Student: A histidine on a helix, near a strand bearing valine and leucine, marks this site on a lipoprotein from Microbulbifer. What does a nanobody need to fit there?

The target: MMVLTIGCAQHSDSSEIVINEVTGSGTDENKTEFCSDFTVSLESAEDFFRKAKPISLKQLHDEHDYLPCYSYGTASVGSKSCTWEIRAGNTAELKCGTTVQLFACDDCLPPQ

The starting nanobody: QVQLVESGGGLVQAGGSLRLSCAASGFTLSDAEVWWYRQAPGKEREWVAAIDGGDGKTWYADSVKGRFTISRDNAKNTVYLQMNSLKPEDTAVYYCNVLAEIDEYLLEQYWGQGTQVTVSA

Tutor: Every structure and outcome here is a computed prediction, with no laboratory measurement behind it. Each chain is numbered sequentially, and edited residues are always the binder's.

Student: The first candidate has tyrosine in place of Glu33 and glutamine in place of Tyr105. Glu33 touches target Leu57 and hydrogen-bonds to that histidine, His61; Tyr105, in CDR3, lies against target Pro54, Ile55 and Ser56.

Tutor: Predicted affinity falls sharply. The binder cannot be placed reliably, so either edit could be responsible.

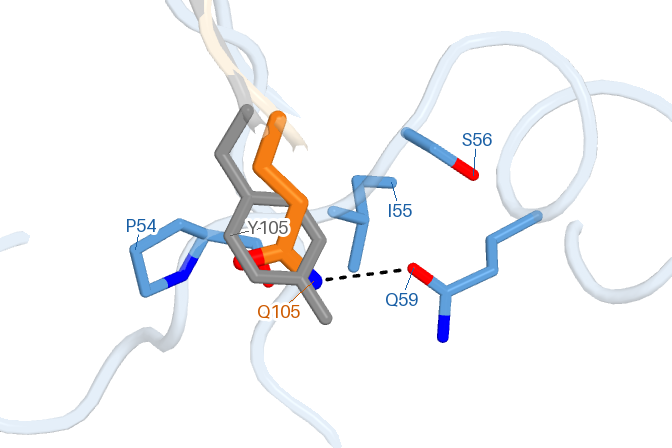
Glutamine in place of Tyr105 near target Pro54, Ile55 and Ser56, with the old side chain gray, the new orange and the target blue. Here and below, any dashes link polar atoms that lie close in one sampled model; some don't hold up in repeat predictions, and the text doesn't count them.

Student: What about arginine in place of Tyr105, with valine in place of Leu99, which touches target Val100?

Tutor: Again it falls steeply, with no dependable pose. Both edits may sacrifice nonpolar packing.

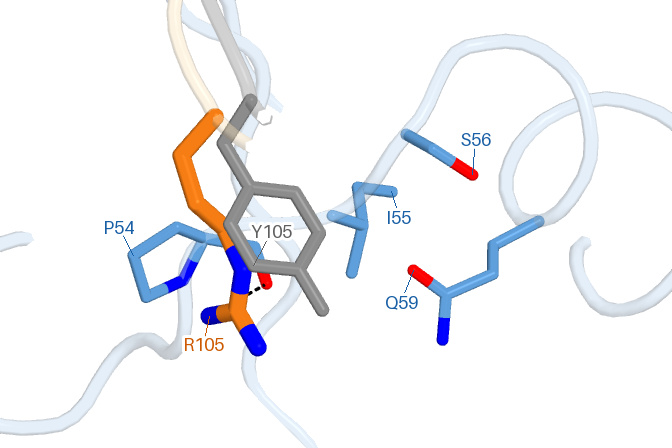
Arginine in place of Tyr105, near target Pro54, Ile55 and Ser56.

Student: Take leucine in place of Ala32, which has no steady contact, and glutamate in place of Gln109, which hydrogen-bonds to target Lys95 and, backbone to backbone, Thr98.

Tutor: Predicted affinity holds about level, so the start remains the current lead. Glu109 forms a salt bridge with target Lys95, but the pose shifts and binder Glu33 leaves target Leu57, perhaps offsetting it.

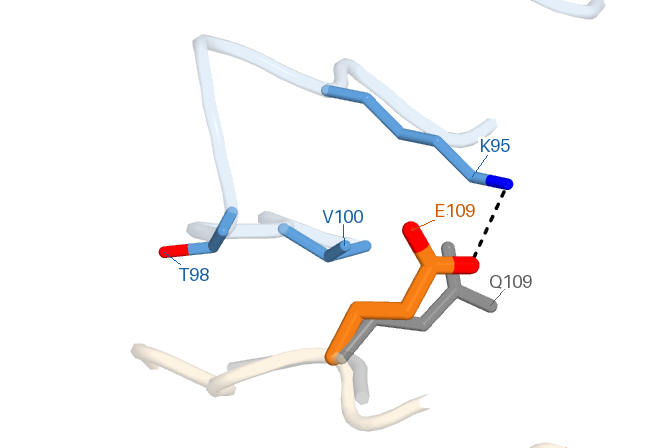
Glutamate in place of Gln109, near target Lys95 and Thr98.

Student: And leucine in place of Glu33, beside target His61, with tyrosine in place of Leu99, beside target Val100?

Tutor: A large fall in predicted affinity follows, leaving the pose uncertain. Leucine cannot supply glutamate's hydrogen bond, and tyrosine may crowd the interface.

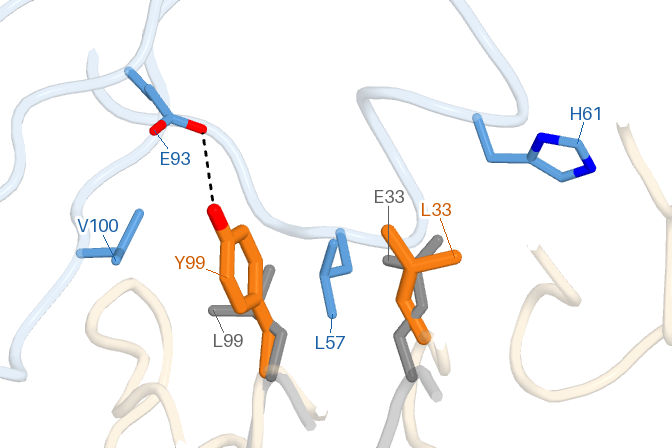
Tyrosine in place of Leu99 and leucine in place of Glu33, near target Leu57, His61 and Val100.

Student: Suppose isoleucine goes in place of Tyr105, against target Pro54, and arginine in place of Gln109, the partner of target Lys95.

Tutor: Predicted affinity falls far, and no trustworthy contacts emerge. Arginine might repel the lysine, and isoleucine lacks the ring's flat face.

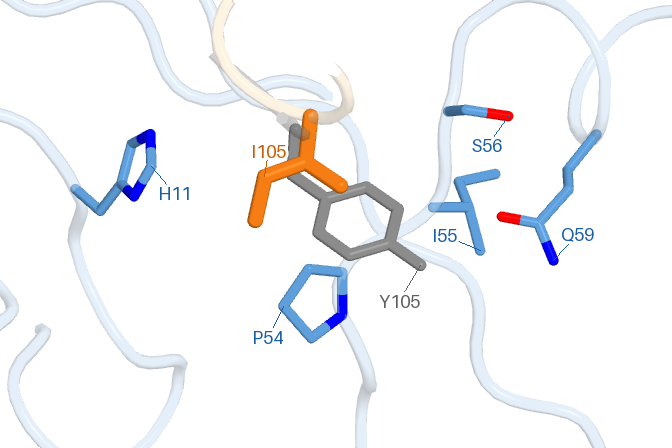
Isoleucine in place of Tyr105, near target Pro54, Ile55 and Ser56.

Student: How about alanine in place of Leu99, beside target Val100, and methionine in place of Glu108, which hydrogen-bonds to target Thr98?

Tutor: It falls heavily, and the prediction settles on no pose. Lost packing, a lost hydrogen bond or both could explain it.

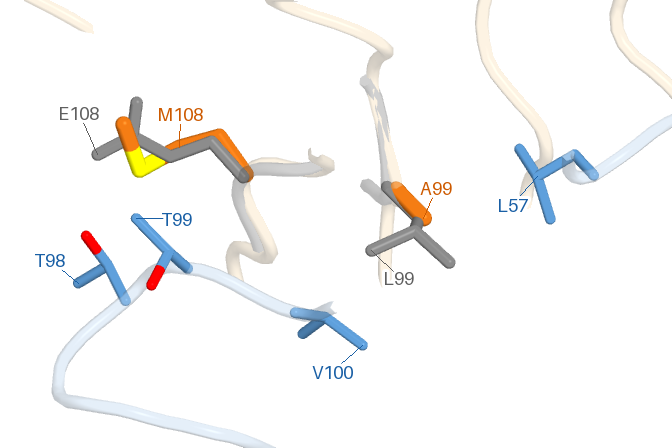
Methionine in place of Glu108 and alanine in place of Leu99, near target Thr98 and Val100.

Student: Next comes glutamine in place of Glu108, with isoleucine in place of Leu107. That leucine nestles among target Leu57, Val100 and Leu102, pairing its backbone with Val100's.

Tutor: Predicted affinity rises, making this the current lead. Ile107 keeps those contacts, while Gln108 hydrogen-bonds to both the side chain and backbone of target Thr98. Binder Glu101 gains a bond to target Leu57's backbone, though binder Leu99 and Gln109 release target Val100 and Lys95, respectively. The added bonds may help, but neither edit is isolated.

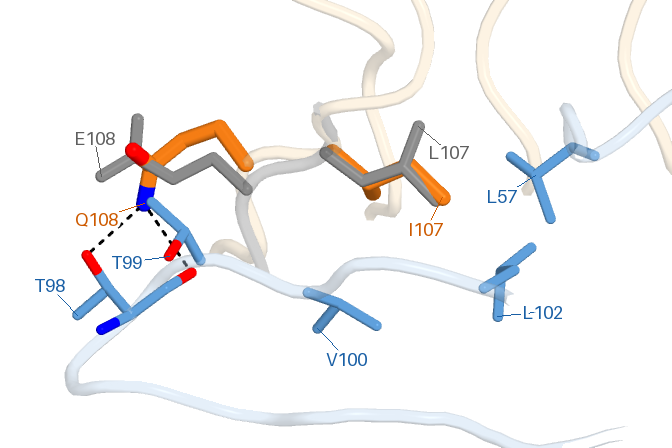
Isoleucine in place of Leu107 and glutamine in place of Glu108, near target Leu57, Thr98 and Val100.

Student: From there, what of aspartate in place of Glu33, at target His61, and arginine in place of Ile107, in that nonpolar cluster?

Tutor: Predicted affinity falls drastically, without a credible pose. Aspartate may not reach the histidine, and burying arginine's charge is probably costly.

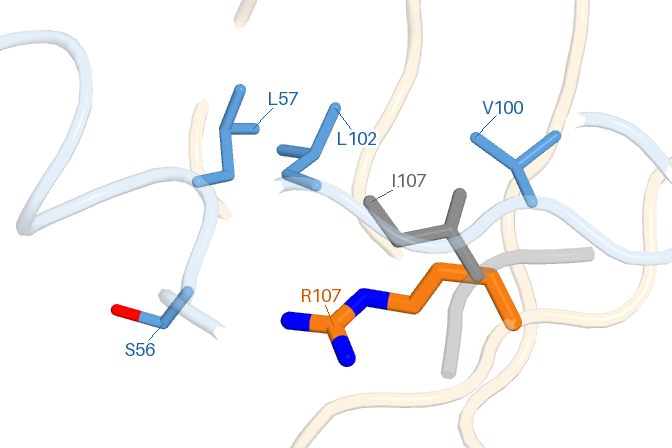
Arginine in place of Ile107, near target Leu57, Val100 and Leu102.

Student: Consider phenylalanine in place of Ile107, and isoleucine in place of Leu106, which rests on target Thr99 and Gln101.

Tutor: Here predicted affinity falls. Phe107 keeps the cluster and reaches target Ser56, but Ile106 only grazes the strand and binder Glu101 loses its bond. The altered shapes may seat the loop less well.

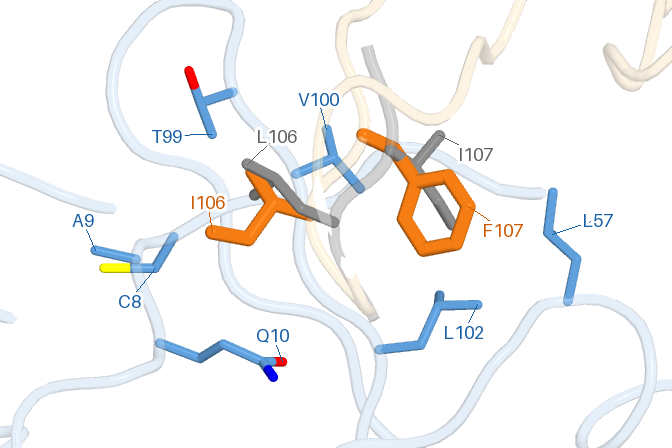
Phenylalanine in place of Ile107 and isoleucine in place of Leu106, near target Leu57, Thr99 and Val100.

Student: And arginine in place of Tyr105, along target Pro54 to Ser56, with phenylalanine in place of Leu106, on the strand?

Tutor: The fall in predicted affinity is large, and placement is unreliable. Arginine here accompanies an earlier fall too, which casts suspicion on it without clearing phenylalanine.

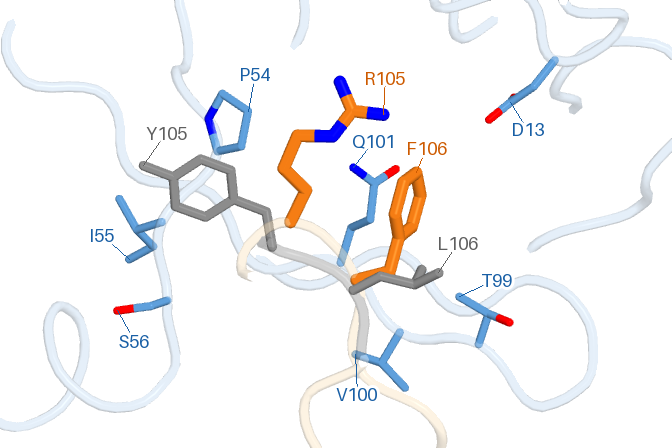
Arginine in place of Tyr105 and phenylalanine in place of Leu106, near target Pro54 and Gln101.

Student: Another candidate has arginine in place of Lys57, a CDR2 residue without a steady partner, and glutamate in place of Gln109, now against target Thr98 and Val100.

Tutor: Predicted affinity rises, and both edits join the current lead. Arg57 forms a salt bridge with target Asp62, and Glu109 another with target Lys95. Charge pairing is the likely reason, although Glu109 brings no net gain in its earlier combination.

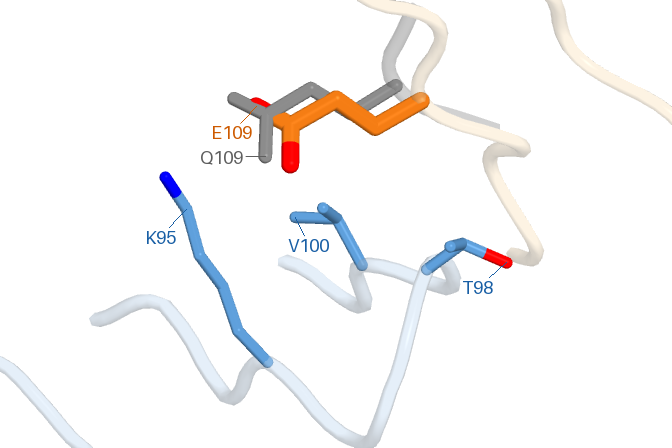
Glutamate in place of Gln109, near target Lys95, Thr98 and Val100.

Student: What happens with phenylalanine in place of Tyr105, by target Pro54, and threonine in place of Ile107, in the cluster?

Tutor: Predicted affinity falls a long way. Phe105 keeps the ring's contacts, but Thr107 holds only target Val100, and binder Arg57 loses its salt bridge. Threonine seems too small and polar.

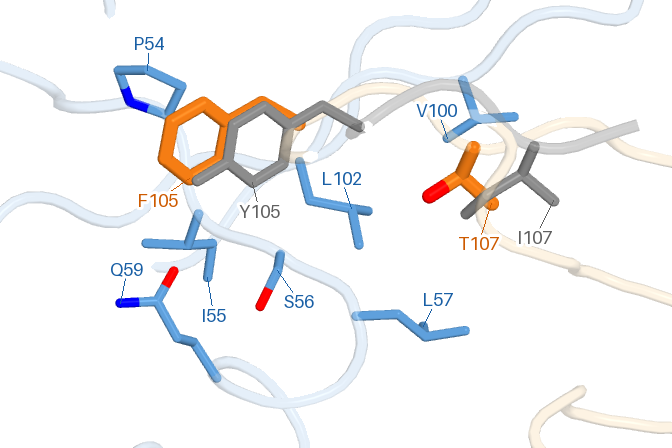
Phenylalanine in place of Tyr105 and threonine in place of Ile107, near target Pro54, Leu57 and Val100.

Student: Then phenylalanine in place of Tyr105 again, with leucine in place of Ile107?

Tutor: It still falls, though less, so the predictions prefer leucine to threonine. Leu107 touches the whole cluster, yet binder Trp59 leaves target His61 and binder Leu99 leaves target Leu57. Tyrosine's hydroxyl may matter, though the contacts don't show why.

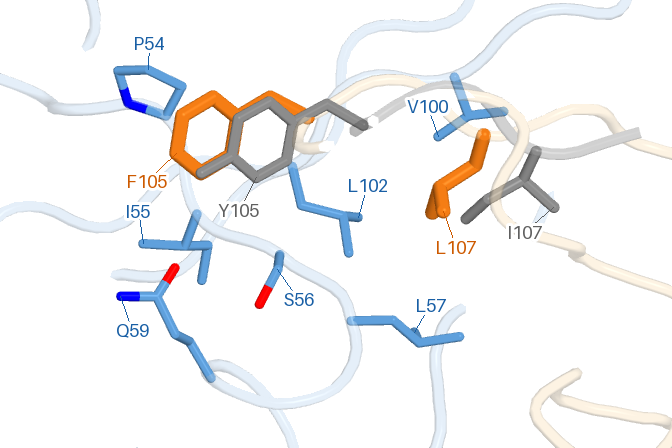
Phenylalanine in place of Tyr105 and leucine in place of Ile107, near target Pro54, Leu57 and Val100.

Student: Take arginine in place of Glu33, the partner of target His61, and valine in place of Leu106, now touching target Gln101.

Tutor: Predicted affinity falls sharply. The pose shifts, Arg33 merely brushes target Leu60, Val106 skims the strand, and binder Arg57's salt bridge breaks. Charge reversal may dislodge the binder from the helix, though valine could contribute.

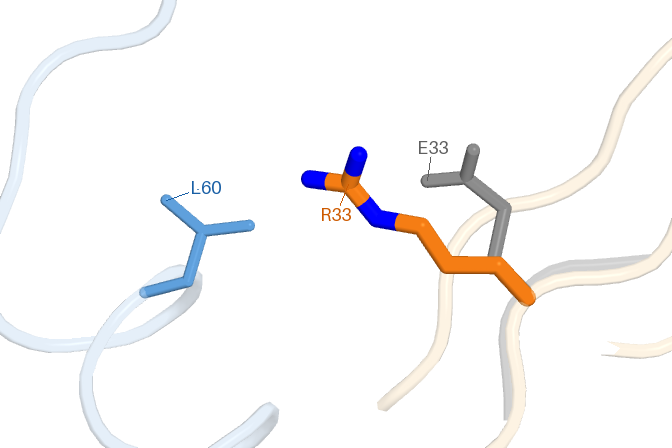
Arginine in place of Glu33 near target Leu60, with the old binder laid onto the new pose.

Student: How about tyrosine in place of Leu106, on target Gln101, and glutamine in place of Ile107, in the cluster?

Tutor: That brings a steep fall in predicted affinity. Tyr106 adds a hydrogen bond to target Gln101, but Gln107's side chain loses target Val100 and Leu102. The lost nonpolar packing probably outweighs the bond.

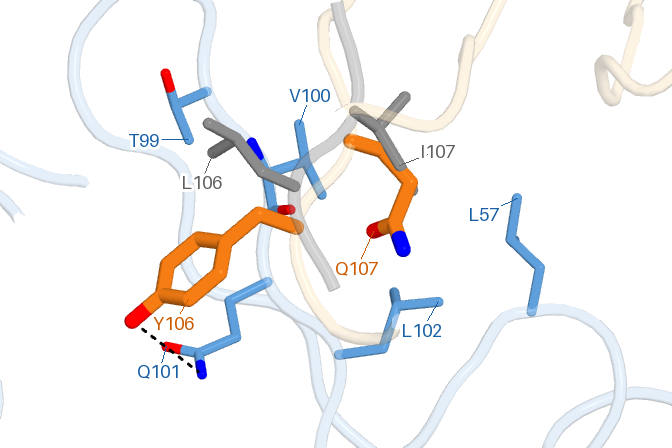
Glutamine in place of Ile107 and tyrosine in place of Leu106, near target Leu57, Val100 and Gln101.

Student: And leucine in place of Ile107, in the same cluster, with glutamate in place of Ala100, which lacks a steady contact?

Tutor: Predicted affinity rises, and this becomes the current lead. Leu107 keeps the same partners and Glu100 finds none. Binder Ala61 meets target Glu29, while binder Glu101 loses its bond. These contacts leave the gain unexplained.

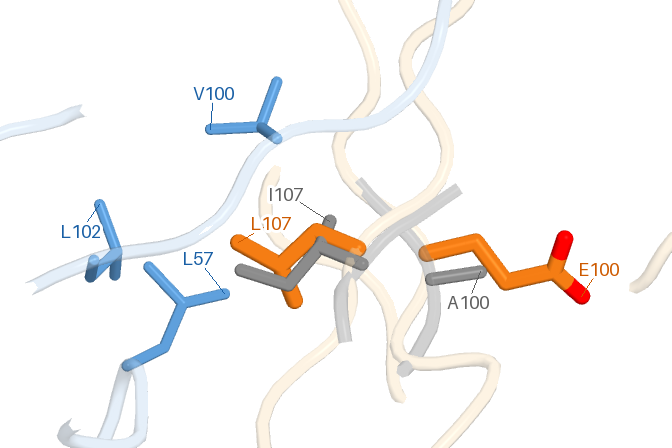
Leucine in place of Ile107 and glutamate in place of Ala100, with target Leu57, Val100 and Leu102.

Student: What of threonine in place of Val34 and aspartate in place of Gly54? Neither old residue consistently touches the target.

Tutor: Predicted affinity is essentially unchanged, and neither edit is kept. Asp54 forms a salt bridge with target Lys58, perhaps too exposed to add much, and binder Ala61 loses its contact.

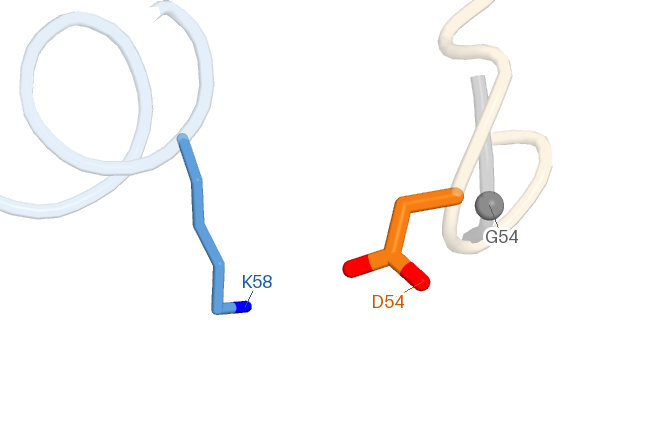
Aspartate in place of Gly54, near target Lys58.

Student: Consider tyrosine in place of Arg57, which pairs with target Asp62, and phenylalanine in place of Tyr105, along target Pro54 to Ser56.

Tutor: Predicted affinity falls. Phe105 retains its contacts, but Tyr57 finds no lasting partner. The missing salt bridge, the missing hydroxyl at 105 or both may be responsible.

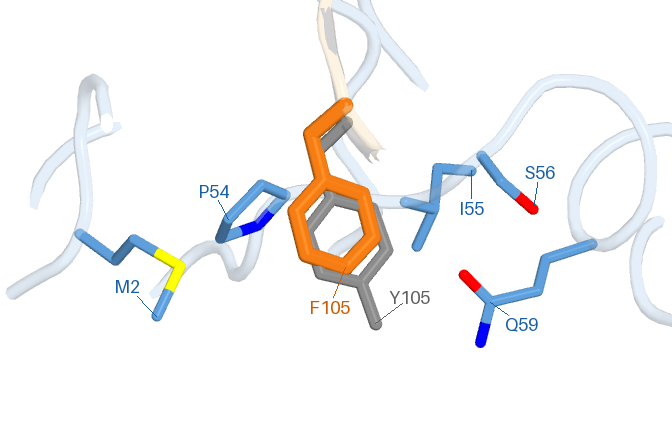
Phenylalanine in place of Tyr105, near target Pro54, Ile55 and Ser56.

Student: Which design is best overall?

Tutor: The current lead, which differs from the start by Arg57, Glu100, Gln108 and Glu109, with Leu107 restored. Its predicted affinity is far higher, and its interface is confidently modelled: QVQLVESGGGLVQAGGSLRLSCAASGFTLSDAEVWWYRQAPGKEREWVAAIDGGDGRTWYADSVKGRFTISRDNAKNTVYLQMNSLKPEDTAVYYCNVLEEIDEYLLQEYWGQGTQVTVSA

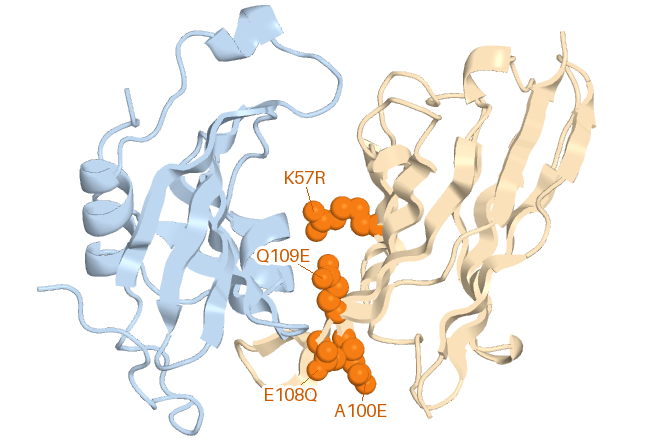
The final complex, target pale blue and binder pale orange, with side chains that differ from the start as orange spheres.

Student: So what does this target want?

Tutor: The predictions favor a CDR3 that pairs its backbone with target Thr98 and Val100 and sets leucine or isoleucine at binder position 107 among target Leu57, Val100 and Leu102. They favor keeping binder Leu99, Tyr105 and Leu106 as surrounding packing. Around that core, they favor matched polar groups: binder Glu33 for target His61, Arg57 for target Asp62, Gln108 for target Thr98 and Glu109 for target Lys95.

Because the edits come in pairs, individual preferences remain inferences. Still, the predictions argue against polar or charged side chains at binder position 107, against replacing Glu33, and against giving up Tyr105, even for phenylalanine.